A loop cysteine, followed directly by a proline, marks this site on a TusA family sulfurtransferase from Halobacteria. Nearby helices carry several arginines and a lysine. The binder is an antibody Fv.

Target sequence: MTRVDVRGEVCPRPALIVRQRLSELEAGDELLVRGDYPPAERNLSRMCRKRGFAVEKTDGGTAGDDFELLVEVTEGAEIPEA

Starting design: VH: QVQLQESGPGLVKPSETLSLTCTVSGFSIADYYLHWVRQAPGKGLEWLGVIDDGGLTDYNTPFTSRLTISVDTSKNQFSLKLSSVTAADTAVYYCARFDESAFGHWGQGTLVTVSS VL: EIVLTQSPDFQSVTPKEKVTITCRASQSVRKYLHWYQQKPDQSPKLLIKHASTLHSGIPSRFSGSGSGTDFTLTINSLEAEDAATYYCQQSYSNFATFGQGTKLEIK

Predicted starting complex, target first:
Amino acid sequence: MTRVDVRGEVCPRPALIVRQRLSELEAGDELLVRGDYPPAERNLSRMCRKRGFAVEKTDGGTAGDDFELLVEVTEGAEIPEA
Amino acid sequence: QVQLQESGPGLVKPSETLSLTCTVSGFSIADYYLHWVRQAPGKGLEWLGVIDDGGLTDYNTPFTSRLTISVDTSKNQFSLKLSSVTAADTAVYYCARFDESAFGHWGQGTLVTVSS
Amino acid sequence: EIVLTQSPDFQSVTPKEKVTITCRASQSVRKYLHWYQQKPDQSPKLLIKHASTLHSGIPSRFSGSGSGTDFTLTINSLEAEDAATYYCQQSYSNFATFGQGTKLEIK
Repeated sequence: MTRVDVRGEVCPRPALIVRQRLSELEAGDELLVRGDYPPAERNLSRMCRKRGFAVEKTDGGTAGDDFELLVEVTEGAEIPEA
Repeated sequence: QVQLQESGPGLVKPSETLSLTCTVSGFSIADYYLHWVRQAPGKGLEWLGVIDDGGLTDYNTPFTSRLTISVDTSKNQFSLKLSSVTAADTAVYYCARFDESAFGHWGQGTLVTVSS
Repeated sequence: EIVLTQSPDFQSVTPKEKVTITCRASQSVRKYLHWYQQKPDQSPKLLIKHASTLHSGIPSRFSGSGSGTDFTLTINSLEAEDAATYYCQQSYSNFATFGQGTKLEIK
């Protein structure tokens, strides 16, 4: 499982970092995203779902405004360019 | 040399659609969130909405039914349409780019007057 | 919805004086609060980002402080060219909300 940490990053960098990591993955792969900027959670979820990825917010011990998203590359997902 | 420049008609009739274009240069549209902000004469700044390179938008709540923001990456442009305008929509319209979640680069602004 | 309330709305100031402008958020925005200067017929100009970080090219007489709900912009020795309207802006929720503005004029 690929993990990416975007804590401390603000728009647009969380999306750029996640987009680059998704470009390296194949169908069936998962990406676990950890962040701490609330607008990034919403934007990342929407960006990924629009491209066909499955997105789930997880409860992996996050505190305060921290978030964790599990992103799955589905067979129909539109893989972004790096 | 990051540049943003607004363009479009300066006069729009009530009930019609206000349409503006922002042309950008010096950066890749794909790497930034692009915004529209307006300012009525003598008033403060009002955020309208944002678009990313994939066409995902987010609009300020009062405008969700009237506002459309779109992007044309092949032309380095993004645009704004605001339908059913009234005199309350008379303002200077700015396009702007987020830099670390703050507006580090702005266009020069274009005044749009809504009048019969 | 987060509301930003600035104080004062207007201030007439003497050159070389220290000026403070406040911005109060209706709920915590942590450090995600930014300050802009706007002169008549000009676009806003970013001064301070993330509460206290001076933007590139901005004179050191400008400084920002605060976190959570209470923020201050300080101009340590006012220059004539600092006559302008100043806005705070938060990026913690809804991407952007602006304060109502504070207009500074020179006496």

Every structure and outcome here is a computed prediction, and none comes from a lab measurement. Binder residues are marked HC (heavy chain) or LC (light chain) and numbered sequentially along each chain; unmarked residues are the target's. Each variant is built on and compared with the template, the best design so far.

## Variant 1: HC Ala30 and Leu56

The mutations are HC Ala30 to Ile, where the backbone hydrogen bonds to Arg19, and HC Leu56 to Glu, where the leucine lies against Arg46, Met47 and Lys50. Computationally, this variant binds more favorably than the starting design and becomes the template.

HC Glu56 forms a salt bridge with Lys50, while HC Ile30 keeps the backbone bond. HC Tyr33 and HC Asp52 gain hydrogen bonds to Asn43, and the latter also pairs with Arg46. An acid plausibly suits this basic helix, though neither mutation is tested alone.

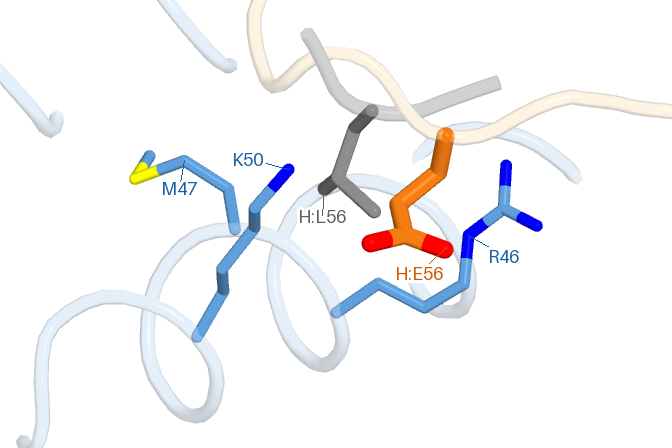
HC Leu56 (gray) to Glu (orange), with target Arg46, Met47 and Lys50 in blue. Here and below, any dashes link polar atoms that lie close in one sampled model; a bond that most other predictions lack is treated as absent in the text.

## Variant 2: HC Gly54 and Ser101

HC Gly54 to Thr changes a residue whose backbone bonds to Lys50. HC Ser101 to Asn changes one that touches Val10 and hydrogen bonds to Cys11 and Tyr37. Swap these in and predicted binding ends up far weaker. No reliable binding mode emerges, so crowding by either larger side chain is only a guess.

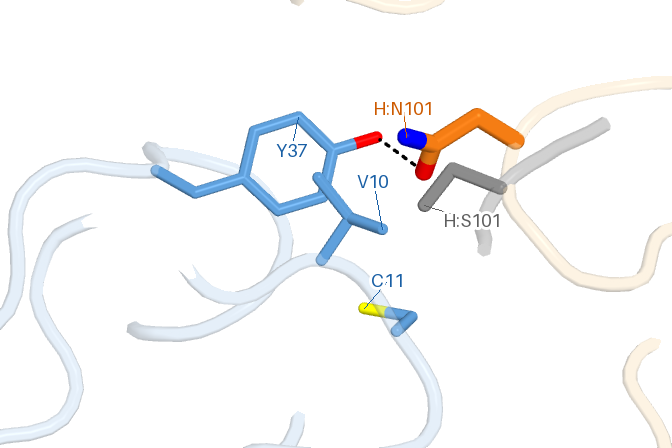
HC Ser101 to Asn, with target Val10, Cys11 and Tyr37.

## Variant 3: HC Ser101

HC Ser101 to Ala removes the hydroxyl that bonds to Tyr37 and the Cys11 backbone. The mutation produces tighter predicted binding and joins the template.

The alanine still rests against Val10 and Tyr37 and keeps the main-chain bond with Cys11, while HC Asp52 loses its bond to Asn43. A small nonpolar group may fit better because the hydroxyl's bonds do not repay the cost of leaving water.

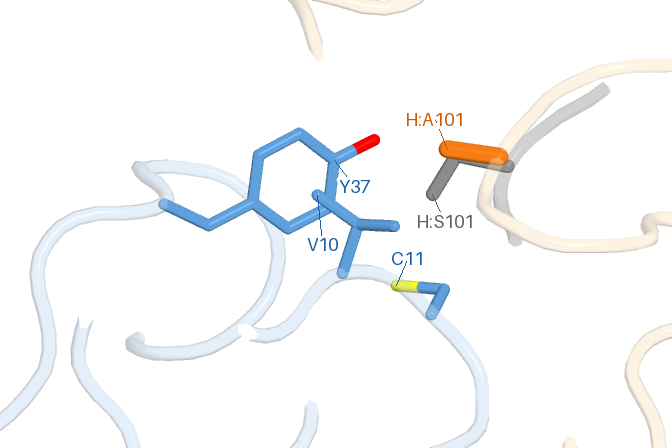
HC Ser101 to Ala, with target Val10, Cys11 and Tyr37.

## Variant 4: HC Gly55 and LC Ser91

HC Gly55 to Val comes with LC Ser91 to Asn. The glycine grazes Lys50, and the serine's backbone bonds to Tyr37. In the model, this variant binds far less favorably than the template. Its placement is uncertain, leaving no contacts to explain why.

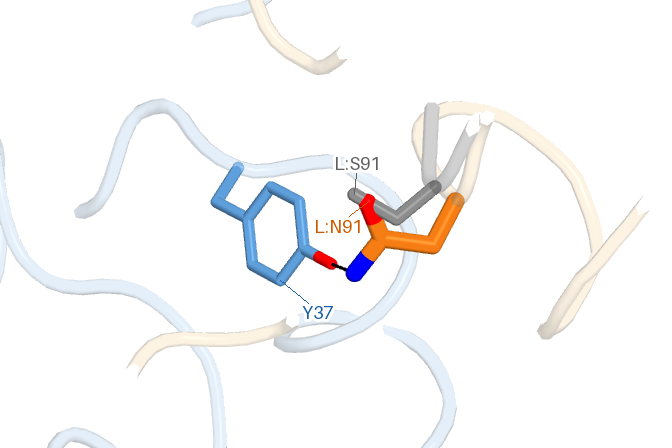
LC Ser91 to Asn, with target Tyr37.

## Variant 5: HC Asp31

HC Asp31 to Leu replaces an acid that contacts Leu16 and pairs with Arg19. With leucine swapped in, the Fv is predicted to be a much weaker binder. The Leu16 contact survives but the salt bridge goes, and in this setting nothing appears to compensate.

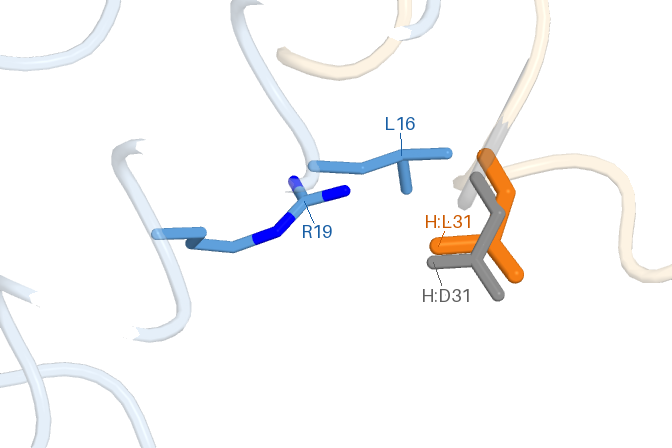
HC Asp31 to Leu, with target Leu16 and Arg19.

## Variant 6: HC Ile30 and LC Asn94

HC Ile30 to Ala restores the original residue at the backbone bond to Arg19, while LC Asn94 to Asp puts a charge where the amide meets Pro39 and Arg42. Together they produce far looser predicted binding. The modelled complex is too uncertain to implicate either one.

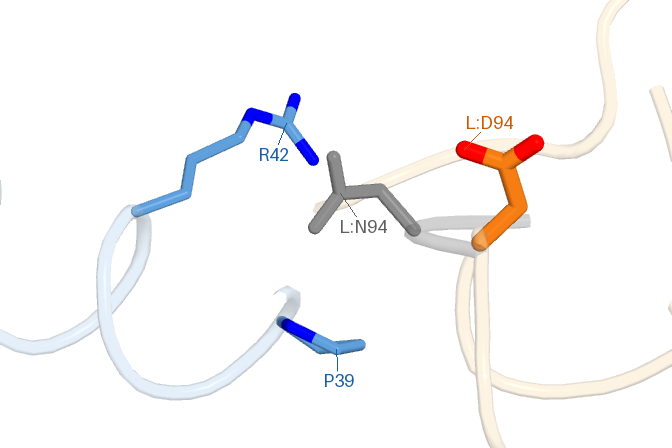
LC Asn94 to Asp, with target Pro39 and Arg42.

## Variant 7: HC Phe98 and LC His50

HC Phe98 to His alters a ring that brushes Cys11 and Pro12, and LC His50 to Gly removes one lying on Val10. Computed binding compares very unfavorably with the template's.

HC His98 only skims Cys11 and Tyr37, and LC Gly50 makes no lasting contact. HC Ile30 and HC Asp31 both lose their bonds to Arg19, suggesting that one or both original rings help seat the Fv.

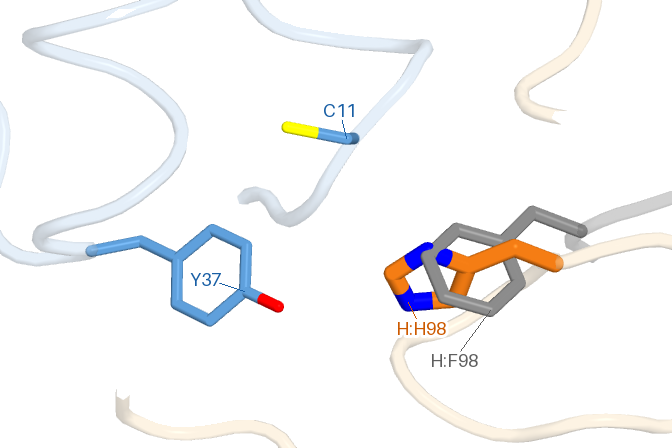
HC Phe98 to His, with target Cys11 and Tyr37.

## Variant 8: HC Gly54 and LC Arg30

HC Gly54 to Lys is combined with LC Arg30 to Lys. The glycine's backbone bonds to Lys50, while the arginine pairs with Asp65 and bonds to the Asp36 backbone. Swap in both lysines and expected binding ends up far weaker. There is no dependable structure, though repulsion between HC Lys54 and the basic helix is plausible.

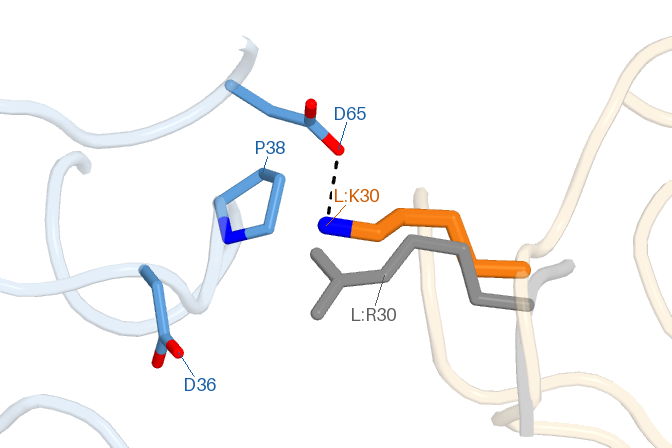
LC Arg30 to Lys, with target Asp36, Pro38 and Asp65.

## Variant 9: HC Asp58

HC Asp58 to Phe replaces an acid that bridges Arg42 and Arg46. Against the template, it produces much looser modelled binding. The ring leans on Arg42, but both salt bridges vanish, as does the one from HC Asp52 to Arg46. New hydrogen bonds to Asn43 elsewhere apparently cannot replace that charge pairing.

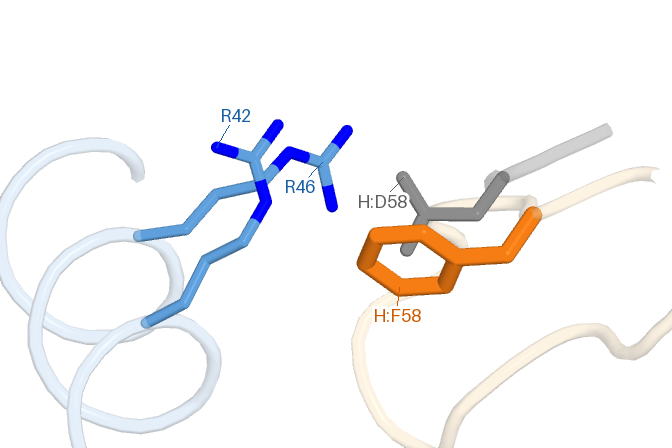
HC Asp58 to Phe, with target Arg42 and Arg46.

## Variant 10: HC Asp52 and Gly55

HC Asp52 to Phe replaces a salt-bridge partner of Arg46, and HC Gly55 to Asp adds a side chain where glycine grazes Lys50. Computationally, this variant binds far more favorably, and both mutations enter the template.

HC Phe52 settles against Asn43. HC Asp55 and HC Asp53 both now pair with Lys50, which gives up its bonds to HC Gly54 and HC Glu56, and HC Asp53 also reaches Met47. The gain may come from added packing, the regrouped acids or both.

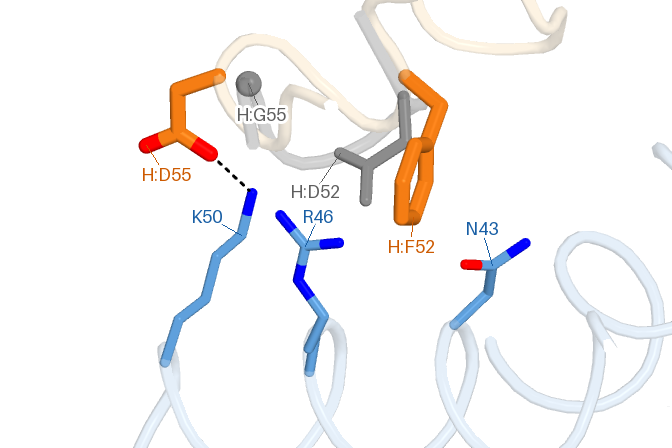
HC Asp52 to Phe and HC Gly55 to Asp, with target Asn43, Arg46 and Lys50.

## Variant 11: HC Asp53

HC Asp53 to Gln neutralizes a residue that touches Met47 and pairs with Arg19, Lys50 and Arg51. Swap in glutamine and the Fv ends up a far weaker predicted binder. Those contacts shrink to a hydrogen bond with Arg19, and HC Tyr33 loses Asn43. A neutral amide probably cannot satisfy this cluster of positive charges.

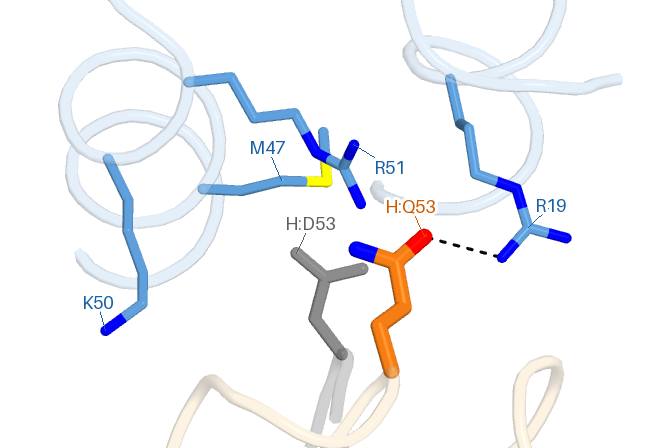
HC Asp53 to Gln, with target Arg19, Met47, Lys50 and Arg51.

## Variant 12: HC Asp31 and LC Tyr92

HC Asp31 to Leu again removes the acid beside Leu16 and Arg19, now with LC Tyr92 to Ala, which removes a ring contacting Pro38 and Asp65. The pair produces roughly equivalent predicted binding, and the template stays.

HC Leu31 lies against both Leu16 and Arg19, while LC Ala92 hardly reaches the target. The contacts do not explain the contrast with variant 5; the remodelled CDR-H2 loop or the accompanying alanine may offset the lost salt bridge.

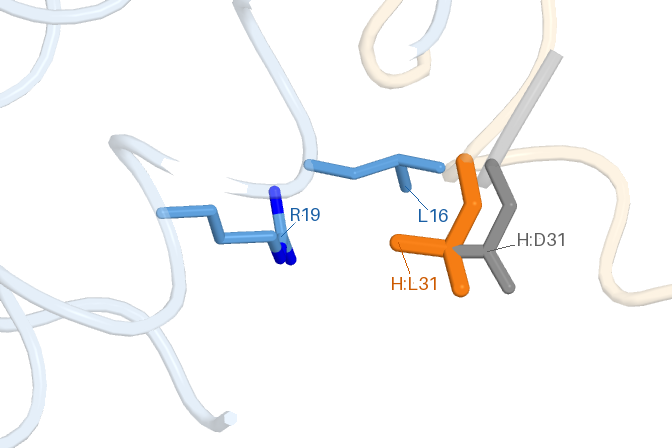
HC Asp31 to Leu, with target Leu16 and Arg19.

## Variant 13: HC Tyr33 and Asp55

HC Tyr33 to Trp enlarges a ring touching Cys11, Pro12 and Asn43, and HC Asp55 to Asn neutralizes a partner of Lys50. Modelled binding is far less favorable than the template's.

The tryptophan keeps the packing but lacks the tyrosine's hydrogen bond to Asn43. Lys50 hydrogen bonds to HC Asn55 but loses its salt bridges there and at HC Asp53. Either loss could be responsible.

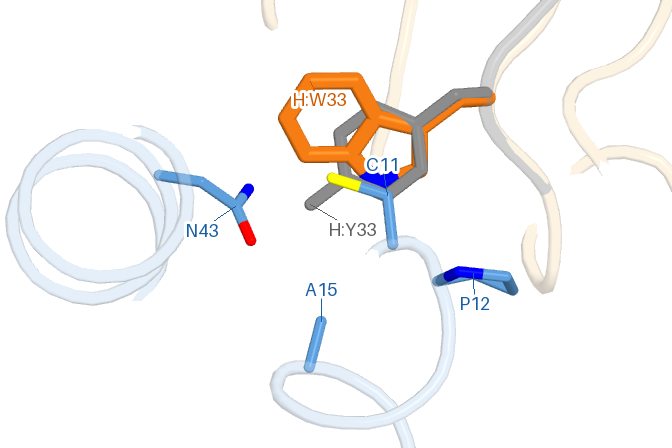
HC Tyr33 to Trp, with target Cys11, Pro12, Ala15 and Asn43.

## Variant 14: HC Phe52 and LC Arg30

HC Phe52 to Val shrinks the group on Asn43, and LC Arg30 to Lys alters the partner of Asp36 and Asp65. With both swapped in, predicted binding ends up much weaker.

The valine has no stable contact, the lysine holds only Asp65, and HC Asp53 lets go of Lys50. The ring's bulk, the arginine's extra bonding or both probably matter.

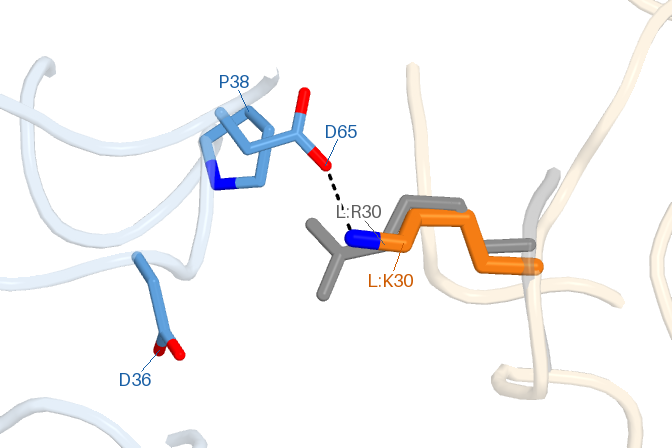
LC Arg30 to Lys, with target Asp36, Pro38 and Asp65.

## Variant 15: HC Asp53 and Asp55

HC Asp53 to Trp and HC Asp55 to Glu change the acids paired with Lys50, the first of which also engages Arg19 and Arg51. They produce far looser computed binding.

The tryptophan spreads over Arg19, Met47, Arg51 and Pro80, the glutamate pairs with Arg51, and HC Glu100 loses its main-chain bond to Cys11. Broader packing seems a poor substitute for compact acids here.

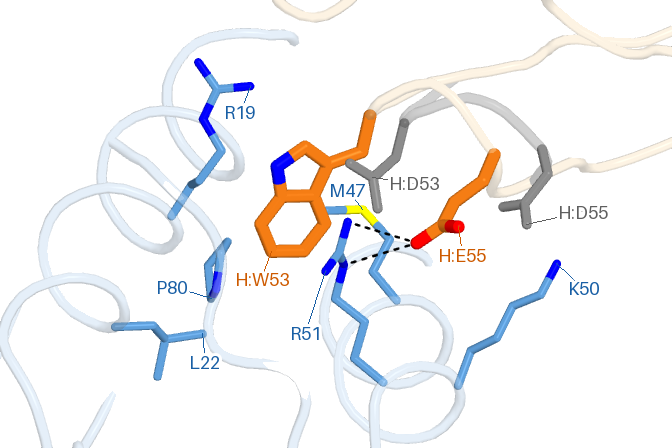
HC Asp53 to Trp and HC Asp55 to Glu, with target Arg19, Met47, Lys50, Arg51 and Pro80.

## Variant 16: HC Phe52

HC Phe52 to Tyr adds a hydroxyl to the ring resting on Asn43. Computationally, the variant binds comparably to the template, which is retained. The tyrosine keeps the packing and adds hydrogen bonds to Asn43 and Arg46, which perhaps only replace bonds to water.

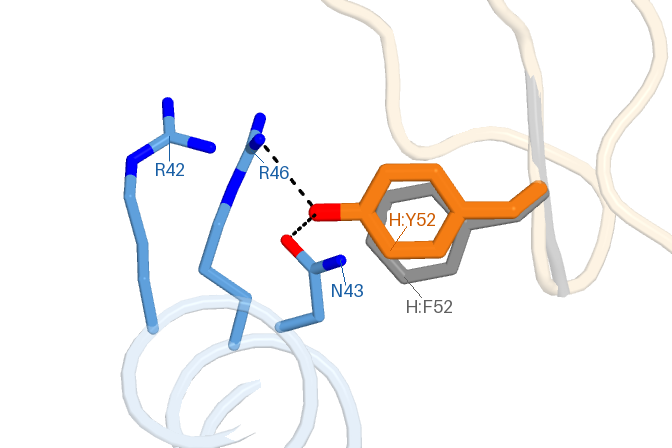
HC Phe52 to Tyr, with target Arg42, Asn43 and Arg46.

## Variant 17: HC Tyr32 and Glu100

HC Tyr32 to Trp enlarges the ring on Pro12, and HC Glu100 to Gln neutralizes a residue whose main chain bonds to that of Cys11. Swap these in and the Fv is predicted to bind much like the template, so neither is kept. Both contacts persist, presumably because neither needs the exact side chain.

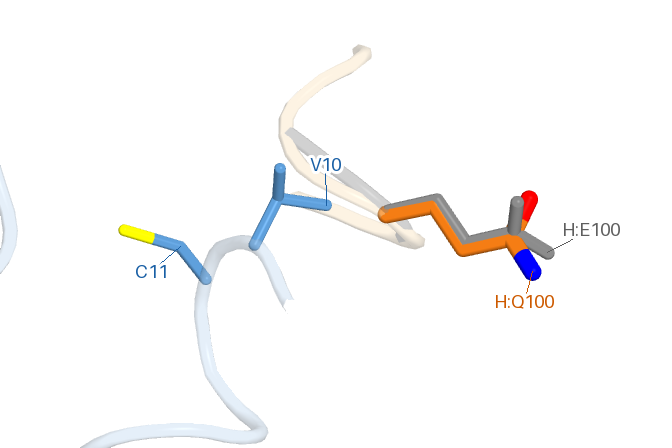
HC Glu100 to Gln, with target Val10 and Cys11.

## The final design and what the target wants

Variant 10 is the best overall, with far better predicted binding than the start and a confidently modelled interface. It carries HC Ala30 to Ile, HC Asp52 to Phe, HC Gly55 to Asp, HC Leu56 to Glu and HC Ser101 to Ala.

Final design: VH: QVQLQESGPGLVKPSETLSLTCTVSGFSIIDYYLHWVRQAPGKGLEWLGVIFDGDETDYNTPFTSRLTISVDTSKNQFSLKLSSVTAADTAVYYCARFDEAAFGHWGQGTLVTVSS VL: EIVLTQSPDFQSVTPKEKVTITCRASQSVRKYLHWYQQKPDQSPKLLIKHASTLHSGIPSRFSGSGSGTDFTLTINSLEAEDAATYYCQQSYSNFATFGQGTKLEIK

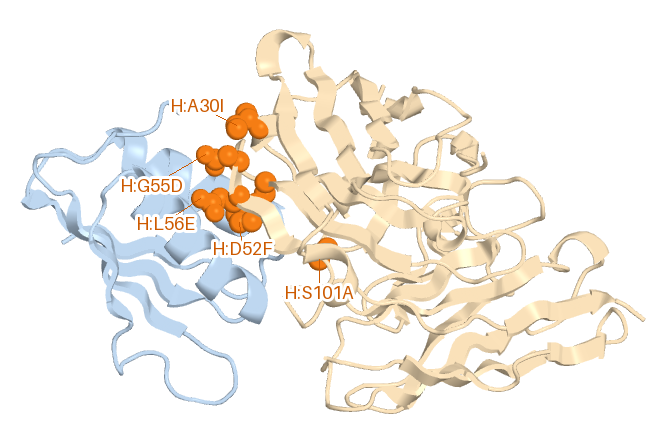
The final complex, with the target pale blue, the binder pale orange and side chains that differ from the start as orange spheres.

The predictions favor an acidic CDR-H2 facing the target's basic helices. Single mutations support HC Asp53, at Arg19, Lys50 and Arg51, and HC Asp58, at Arg42 and Arg46. Support for HC Asp55 and HC Glu56 comes only from paired mutations, as does that for LC Arg30 at Asp36 and Asp65. Among the acids, HC position 52 takes Phe or Tyr about equally well against Asn43.

Around Cys11, the models favor a small nonpolar HC Ala101 and intact main-chain bonds, with the surrounding aromatic residues retained. HC positions 32 and 100 tolerate conservative changes, and the need for HC Asp31 depends on context. The predictions argue against trading the CDR-H2 acids for neutral or bulky groups and, less certainly, against enlarging HC Gly54 or LC Ser91.